Student: What surface does this binder cover on its target, the sigma-54-dependent Fis family transcriptional regulator from Bordetella pertussis?

The target sequence is: KRCRRWRRRCRPASNAPGARSTAACRCCCSIWRDGPFVAVNCGALPESLIEAELFGYEPGAYTGARRLGARGRLREADGGVLFLDEIGDMPLALQTRLLRALQERMVQPLGADKAVPVNFGLVSATHRDLDAMIAAGEFRADLYYRLHDYAVPLPRLRERDDLRPFICAALRALDDTPAGLTLADDALDALAAYAWPGNYRQLRSVLRTLALFHPPGSLIHRHHLPAAIAAP

The starting design, an 85-residue minibinder, is: MSIDQLIYLLEEAAAGRNPFLRMIERSPGRTIIISFRHRGESFTLTMENRGGRVEYNVRNRDSGRVYPFRLFRDLMRFLRRLRRQ

Predicted starting complex, target first:
């Protein structure tokens, strides 16, 4: 972990550039204020050059490759923002590779046998009518939907075998309310035993309500939970 | 990206330090798509230049609710209010 100066207090927000606020941990945040902003114009270069630019390559991966290889723009954007301008101009083959990278959050450089993890915010731009391009077979519908939702589908909560640690992590991940709430064992037992008919949205709503109505640092007991969850 | 990071990105773009807001304003027919998360919910911001005017939409992907705006300042006011909730 690269957040040693904060002793694992990698709160997502630096409330101020002041001495009183906990500064955000750069190495833990997917996108931070001074993280990289990497721009690529997908229509500016031939397909082979765009591919090498985006995904990088191992040394000697193709004629003209640098001796030491290149990281690629997706890896350069790690911890920051990737801006893909003219995404409608991206050849179908590269759309497939991009989709895989977004789904897996991994990039495999040209000539590499291992993929490298990446985490970045995506900004995409196009002047093309993507709906018309999808109908014409020139743009992948699954990539279009991924651009609108970069999140990976999750299993149902009641199907998880890690529900207790997941709930604790979800409470800590309320990045707009760094409440510092702690779940007492009785509350956690009740939350883990509940069937969650509303799945992730319901859990998120319950946790947000707890963060809203309780002071930072509060210990949450079973009786603080909604009656449906608190009932044995 | 988080809503804090989105607001920072948009403020930097409005100040001219990132090119995409100026780019969308000058390019009729262009659309920018940005996904962000807030309190475990997923959102999509779209900016579409329709005939020289930029239209902004924030969609809550979990609820399906859409918040349209015609002015950048109103979009920013909404995002700042959403961040505080």

Tutor: It covers part of the target's sheet and the nearby helices and loops. The binder's first strand pairs with target S124 and T126, while its first two helices lie against target residues including R33, F37 and F83. All structures and outcomes here are computed predictions, not measurements.

Student: Is binding worse or better with I32L?

Tutor: Neither; predicted binding is about the same, so the starting design stays. Binder I32, in the first strand, only grazes target V123, S124 and A125. Leucine rests against V123, apparently an even trade between similar hydrophobic side chains.

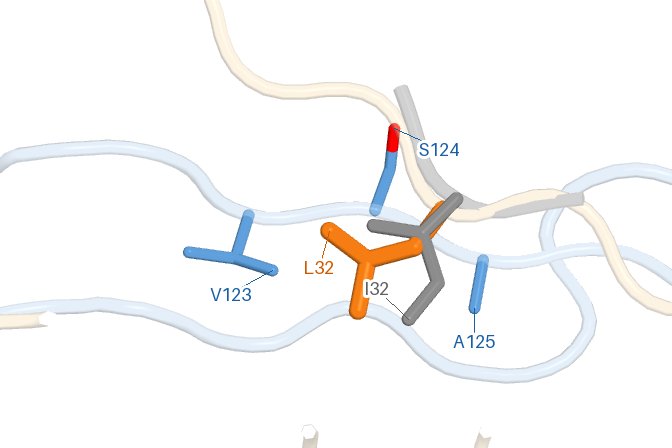
I32L beside target V123, S124 and A125, with the old side chain gray, the new one orange and target residues blue. Dashes in these pictures mark polar contacts in a single prediction; the text counts only contacts that most of the models share.

Student: True or false: Y8D would outperform the starting design.

Tutor: False, they are predicted to tie, and Y8 stays. This first-helix tyrosine lies against target R33 and hydrogen-bonds to its backbone. Aspartate makes a salt bridge to R33 instead, and in the shifted pose binder E12 does too. Charge pairing may make up for the lost ring.

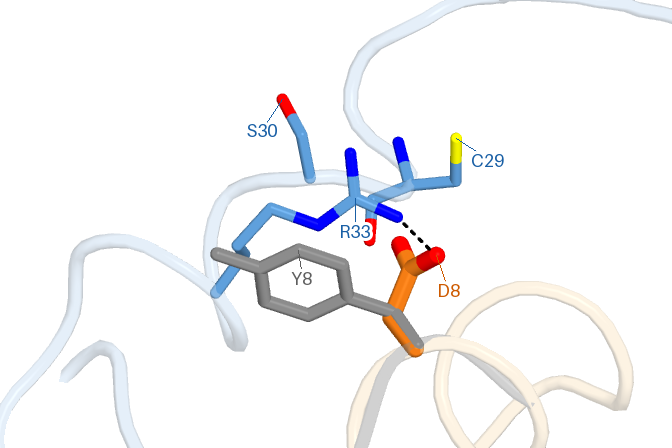
Y8D near target C29, S30 and R33, with the old binder laid onto the new pose.

Student: How would R30K change the interaction?

Tutor: It is predicted to strengthen it greatly, making this the best design so far. Binder R30, in the first strand, forms salt bridges with target D85 and E86 and touches H127. Lysine keeps all of that and adds contact with target A125. The charge is unchanged, so the slimmer tip may simply fit better.

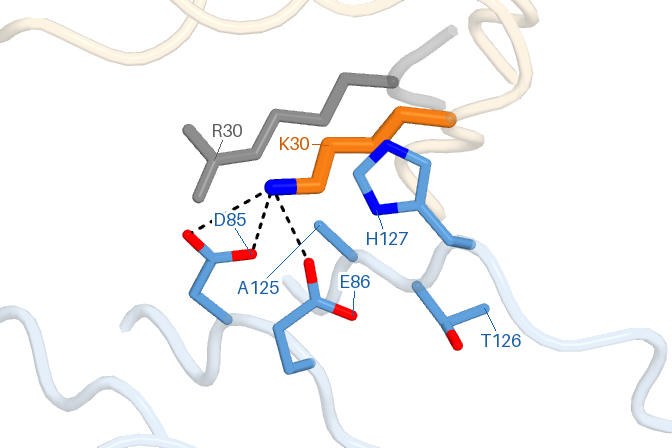
R30K among target D85, E86, A125 and H127.

Student: Evaluate M1D+N18F: better binder, worse binder, or equivalent?

Tutor: A worse binder in the prediction, so both loop edits are dropped. Binder M1 touches target G121, whereas aspartate finds no lasting partner. Phenylalanine at 18 keeps the contact with target F37 and adds V81, but the pose shifts, taking binder L9 off target F37 and binder F20 off target F83. Neither edit can be blamed alone.

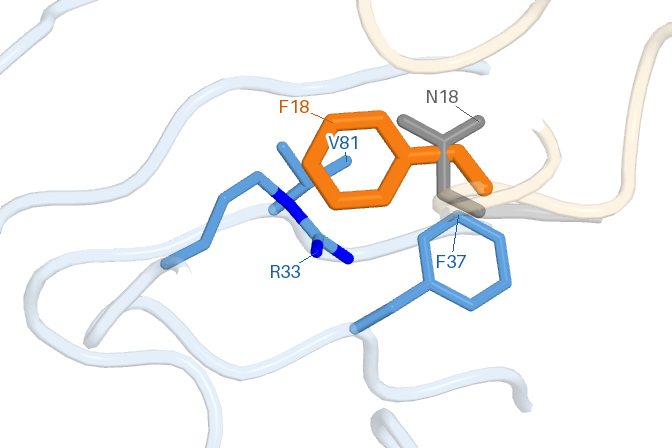
N18F near target R33, F37 and V81, with the old binder laid onto the new pose.

Student: Should I expect P19N to boost binding?

Tutor: No, expect no real change, so P19 stays. This second-helix proline rests on target F37. Asparagine gives up that contact, and binder F20 loses target F83, which suggests that this patch tolerates some loss of packing.

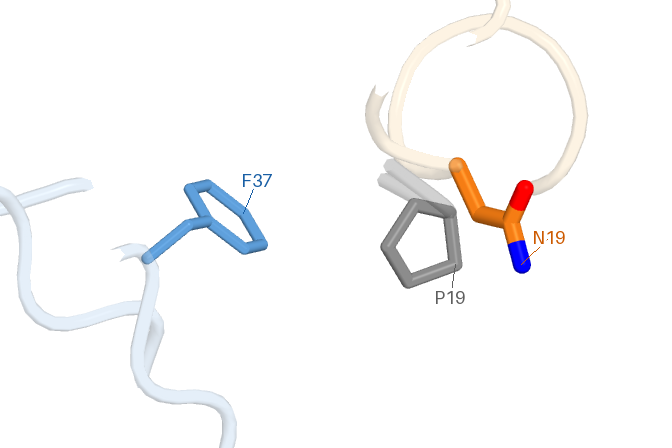
P19N beside target F37.

Student: Is binding worse or better with K30N?

Tutor: Far worse, by the prediction, and K30 stays. Asparagine loses the salt bridges to target D85 and E86 and the packing against A125 and H127, and the binder takes a different pose. It is probably too short to reach these partners.

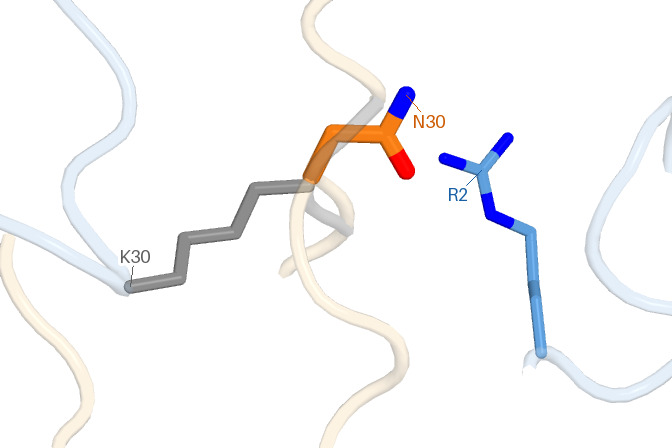
K30N with target R2, the old binder laid onto the new pose.

Student: True or false: the I32F candidate would outperform the best design so far.

Tutor: False, it is predicted to fall far behind, so I32 stays. Where isoleucine only brushes the target strand, phenylalanine presses on target F83 and A125. The pose shifts, and binder F20 moves from target F83 to V123. Since leucine is tolerated here, the larger ring may be crowding its neighbours.

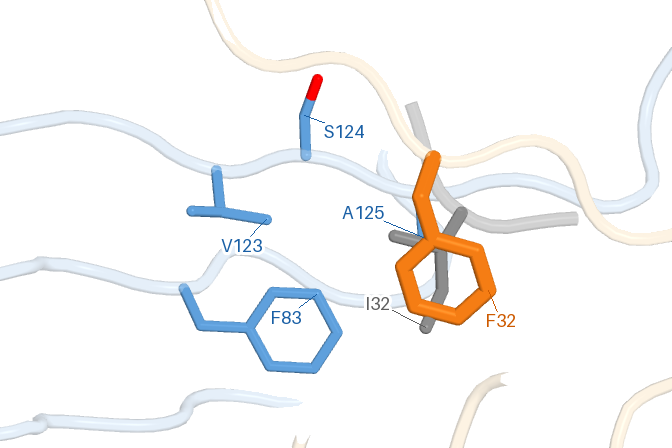
I32F beside target F83, V123, S124 and A125.

Student: How would T31N change the interaction?

Tutor: It is expected to weaken it, so T31 stays. Both residues pair backbone to backbone with target T126. Elsewhere, binder E41 loses a salt bridge to target R201, and binder S35 gains a hydrogen bond to the backbone of target H148. These contacts give no clear explanation, though beta-branched threonine generally suits a strand better than asparagine.

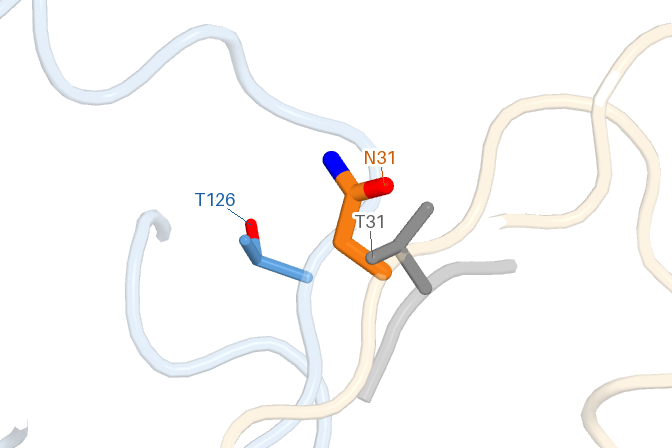
T31N beside target T126.

Student: Evaluate R61N: better, worse, or equivalent?

Tutor: A better binder as modelled, so R61N joins R30K in the best design so far. In this binder loop, arginine lies against target D149. Asparagine instead hydrogen-bonds to the backbone of target H148 and rests on Y150. The pose shifts and binder S42 bonds to the backbone of target D149, although binder K30 and E41 lose target A125 and R201, respectively. The short amide may let this region settle more snugly.

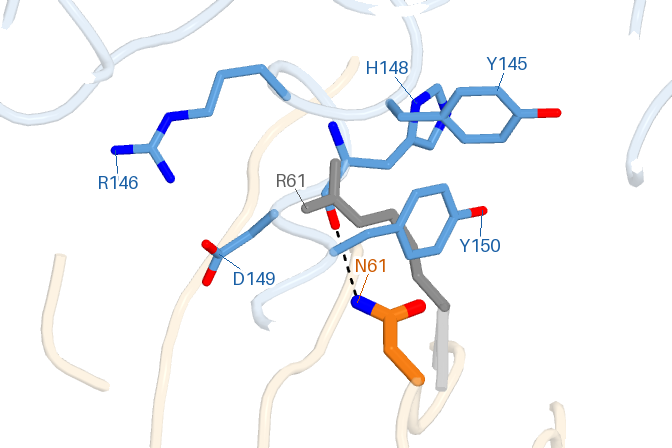
R61N near target H148, D149 and Y150.

Student: Should I expect I33E to boost binding?

Tutor: No, expect a steep decline, so I33 stays. This first-strand residue pairs with the backbone of target S124 and leans on H148. Glutamate keeps both contacts and adds a hydrogen bond to H148, but the pose shifts, and binder T44 and N61 lose their packing and hydrogen bond with that histidine. Partly burying a charge may cost more than the new bond repays.

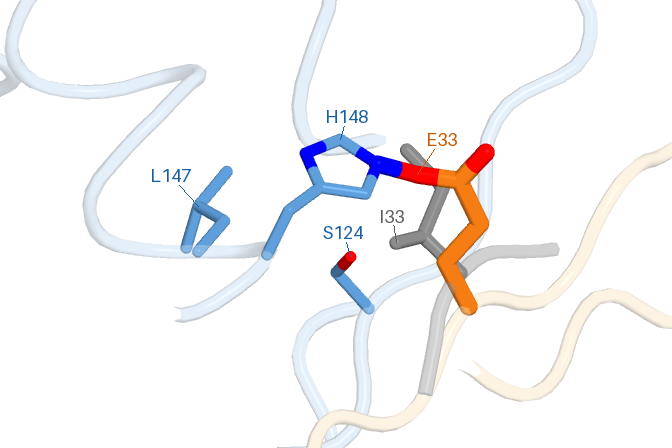
I33E beside target S124, L147 and H148.

Student: True or false: P28A+N61D would beat the best design so far.

Tutor: False, its predicted binding is much weaker, and neither edit is kept. Binder P28, in a loop, skims target H127, and alanine makes a backbone hydrogen bond there. Aspartate at 61 still touches target Y150 but loses the bond to the H148 backbone. Binder R37 loses its salt bridge to target D149, and binder S42 its bond to that backbone. Aspartate lacks the amide's hydrogen-bond donor and may repel D149, but neither edit is tested alone.

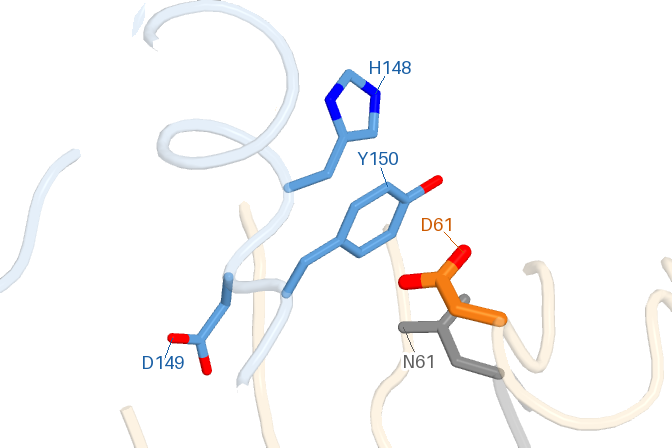
N61D near target H148, D149 and Y150.

Student: How would K30W change the interaction?

Tutor: It would weaken it sharply, according to the prediction, so K30 stays. Tryptophan spreads over target D85, E86, A125, T126 and H127, but without lysine's salt bridges. The pose shifts, and binder R37 and S42 lose their bonds to target D149. Covering acidic groups without bonding to them is a plausible cost.

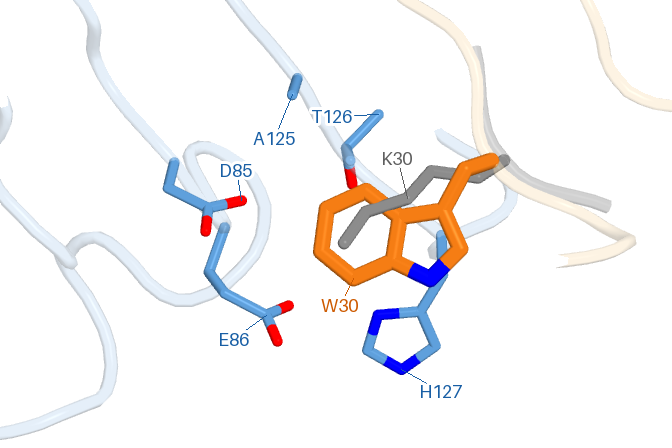
K30W among target D85, E86 and H127, with the old binder laid onto the new pose.

Student: Evaluate R37H: better, worse, or equivalent?

Tutor: Equivalent in predicted binding, so binder R37 stays. This first-strand arginine forms a salt bridge with target D149, while histidine, in a shifted pose, makes no stable contact. That bridge appears dispensable.

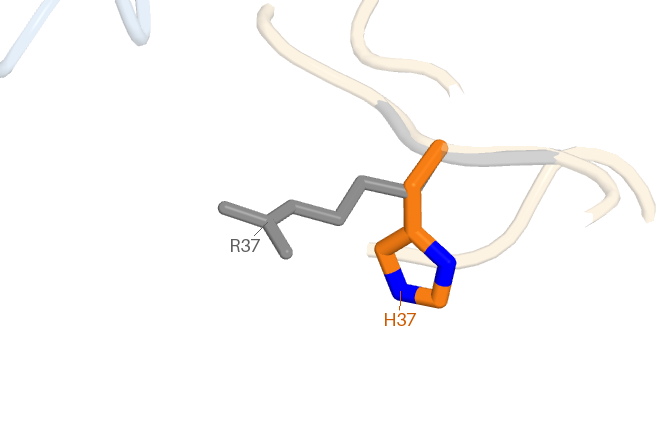
R37H with the old binder laid onto the new pose and no target residue close enough to draw.

Student: Should I expect a boost from K30R+R37L?

Tutor: No, expect a large decline, and both edits are dropped. Arginine at 30 keeps the salt bridges to target D85 and E86 and adds a hydrogen bond to H127. Leucine at 37 trades the bridge to target D149 for packing against A151 and L154. As the pose shifts, binder N61 leaves target Y150. K30R reverses an earlier large gain, making it a likely contributor, but leucine's share is unknown.

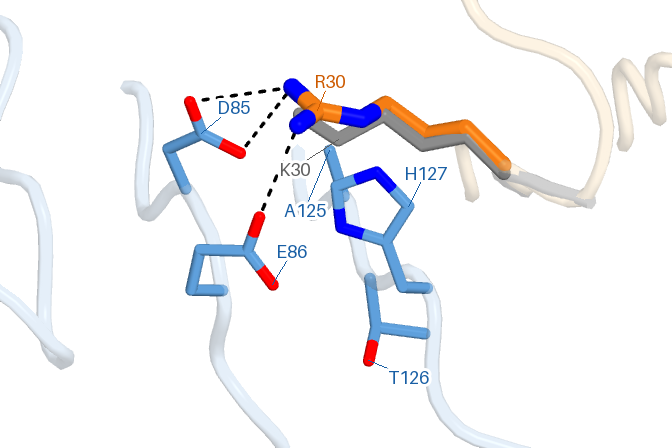
K30R among target D85, E86 and H127, with the old binder laid onto the new pose.

Student: Is binding worse or better with F20L+S35P?

Tutor: Better, as predicted, and both edits enter the best design so far. In the second helix, leucine keeps phenylalanine's contacts with target F37 and F83 and adds V123. In the first strand, serine's hydrogen bond to the backbone of target L147 gives way to proline nestling against L147, H148 and D149. Binder K30 regains target A125, and the backbone of binder P28 bonds to target H127. Closer packing may explain the gain, but the credit belongs to the pair.

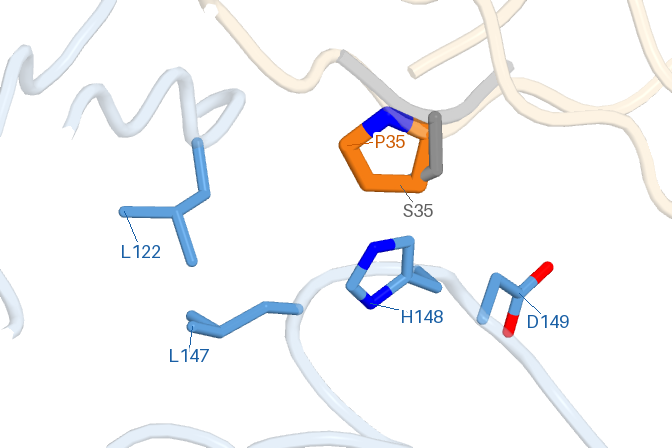
S35P beside target L122, L147, H148 and D149.

Student: True or false: D4E would outperform the best design so far.

Tutor: False, the prediction is a tie, and D4 stays. Neither acid holds a target contact from this first-helix position, so the extra length seems to offer nothing.

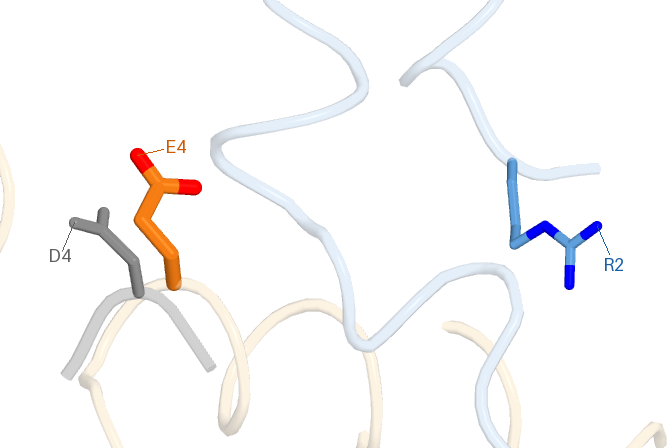
D4E with target R2.

Student: How would R22P change the interaction?

Tutor: The prediction suggests it wouldn't, so R22 stays. Neither residue engages the target consistently from this spot in the second helix. Proline often disrupts helices, but no binding penalty is computed here.

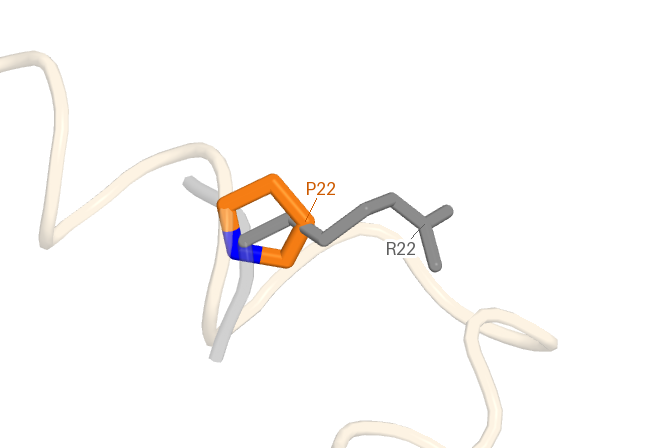
R22P, with no target residue close enough to draw.

Student: Evaluate A15R+K30Y: better, worse, or equivalent?

Tutor: Equivalent as modelled, so neither edit is kept. Binder position 15, in the first helix, has no lasting target contact either way. Tyrosine at 30 gives up the salt bridges but hydrogen-bonds to target D85 and lies against A125, T126 and H127. A positive charge at 30 may therefore be optional if the side chain fits and bonds to D85, though A15R could be compensating.

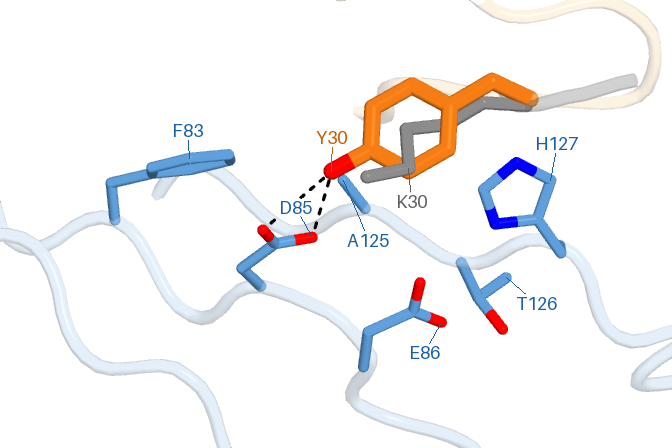
K30Y among target D85, E86, A125, T126 and H127.

Student: Which candidate is best overall?

Tutor: The one carrying F20L+R30K+S35P+R61N. It is predicted to bind far better than the start, and its interface is modelled with confidence.

Its sequence is: MSIDQLIYLLEEAAAGRNPLLRMIERSPGKTIIIPFRHRGESFTLTMENRGGRVEYNVRNNDSGRVYPFRLFRDLMRFLRRLRRQ

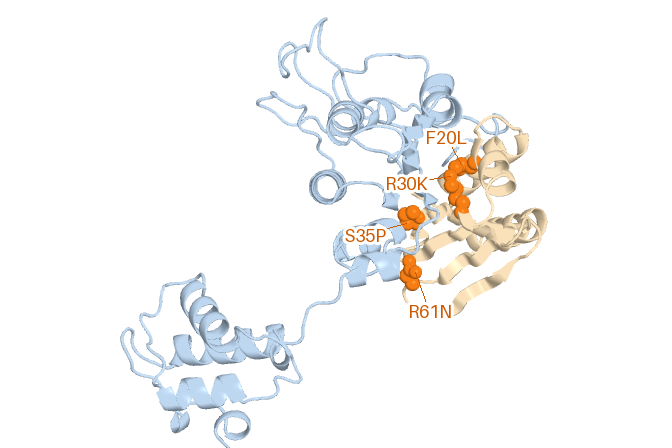
The whole final complex, with the target pale blue, the binder pale orange and side chains that differ from the start as orange spheres.

Student: What does this target want from a binder?

Tutor: The predictions favor a strand that pairs with target S124 and T126 through binder I33 and T31, with isoleucine or leucine between them. At binder position 30 they favor lysine, well ahead of arginine, to meet target D85 and E86. Tyrosine matches it when accompanied by A15R.

Along target L147 to Y150, they favor a short, neutral hydrogen-bond donor at binder position 61. They also favor proline at 35 together with leucine at 20, which covers the hydrophobic patch of target F37, F83 and V123.

On the binder, they argue against asparagine or tryptophan at 30, asparagine at 31, phenylalanine at 32 and glutamate at 33, as well as the pairs M1D+N18F, P28A+N61D and K30R+R37L. Several of these add local contacts while breaking others, so judge a side chain by what it does to the whole interface.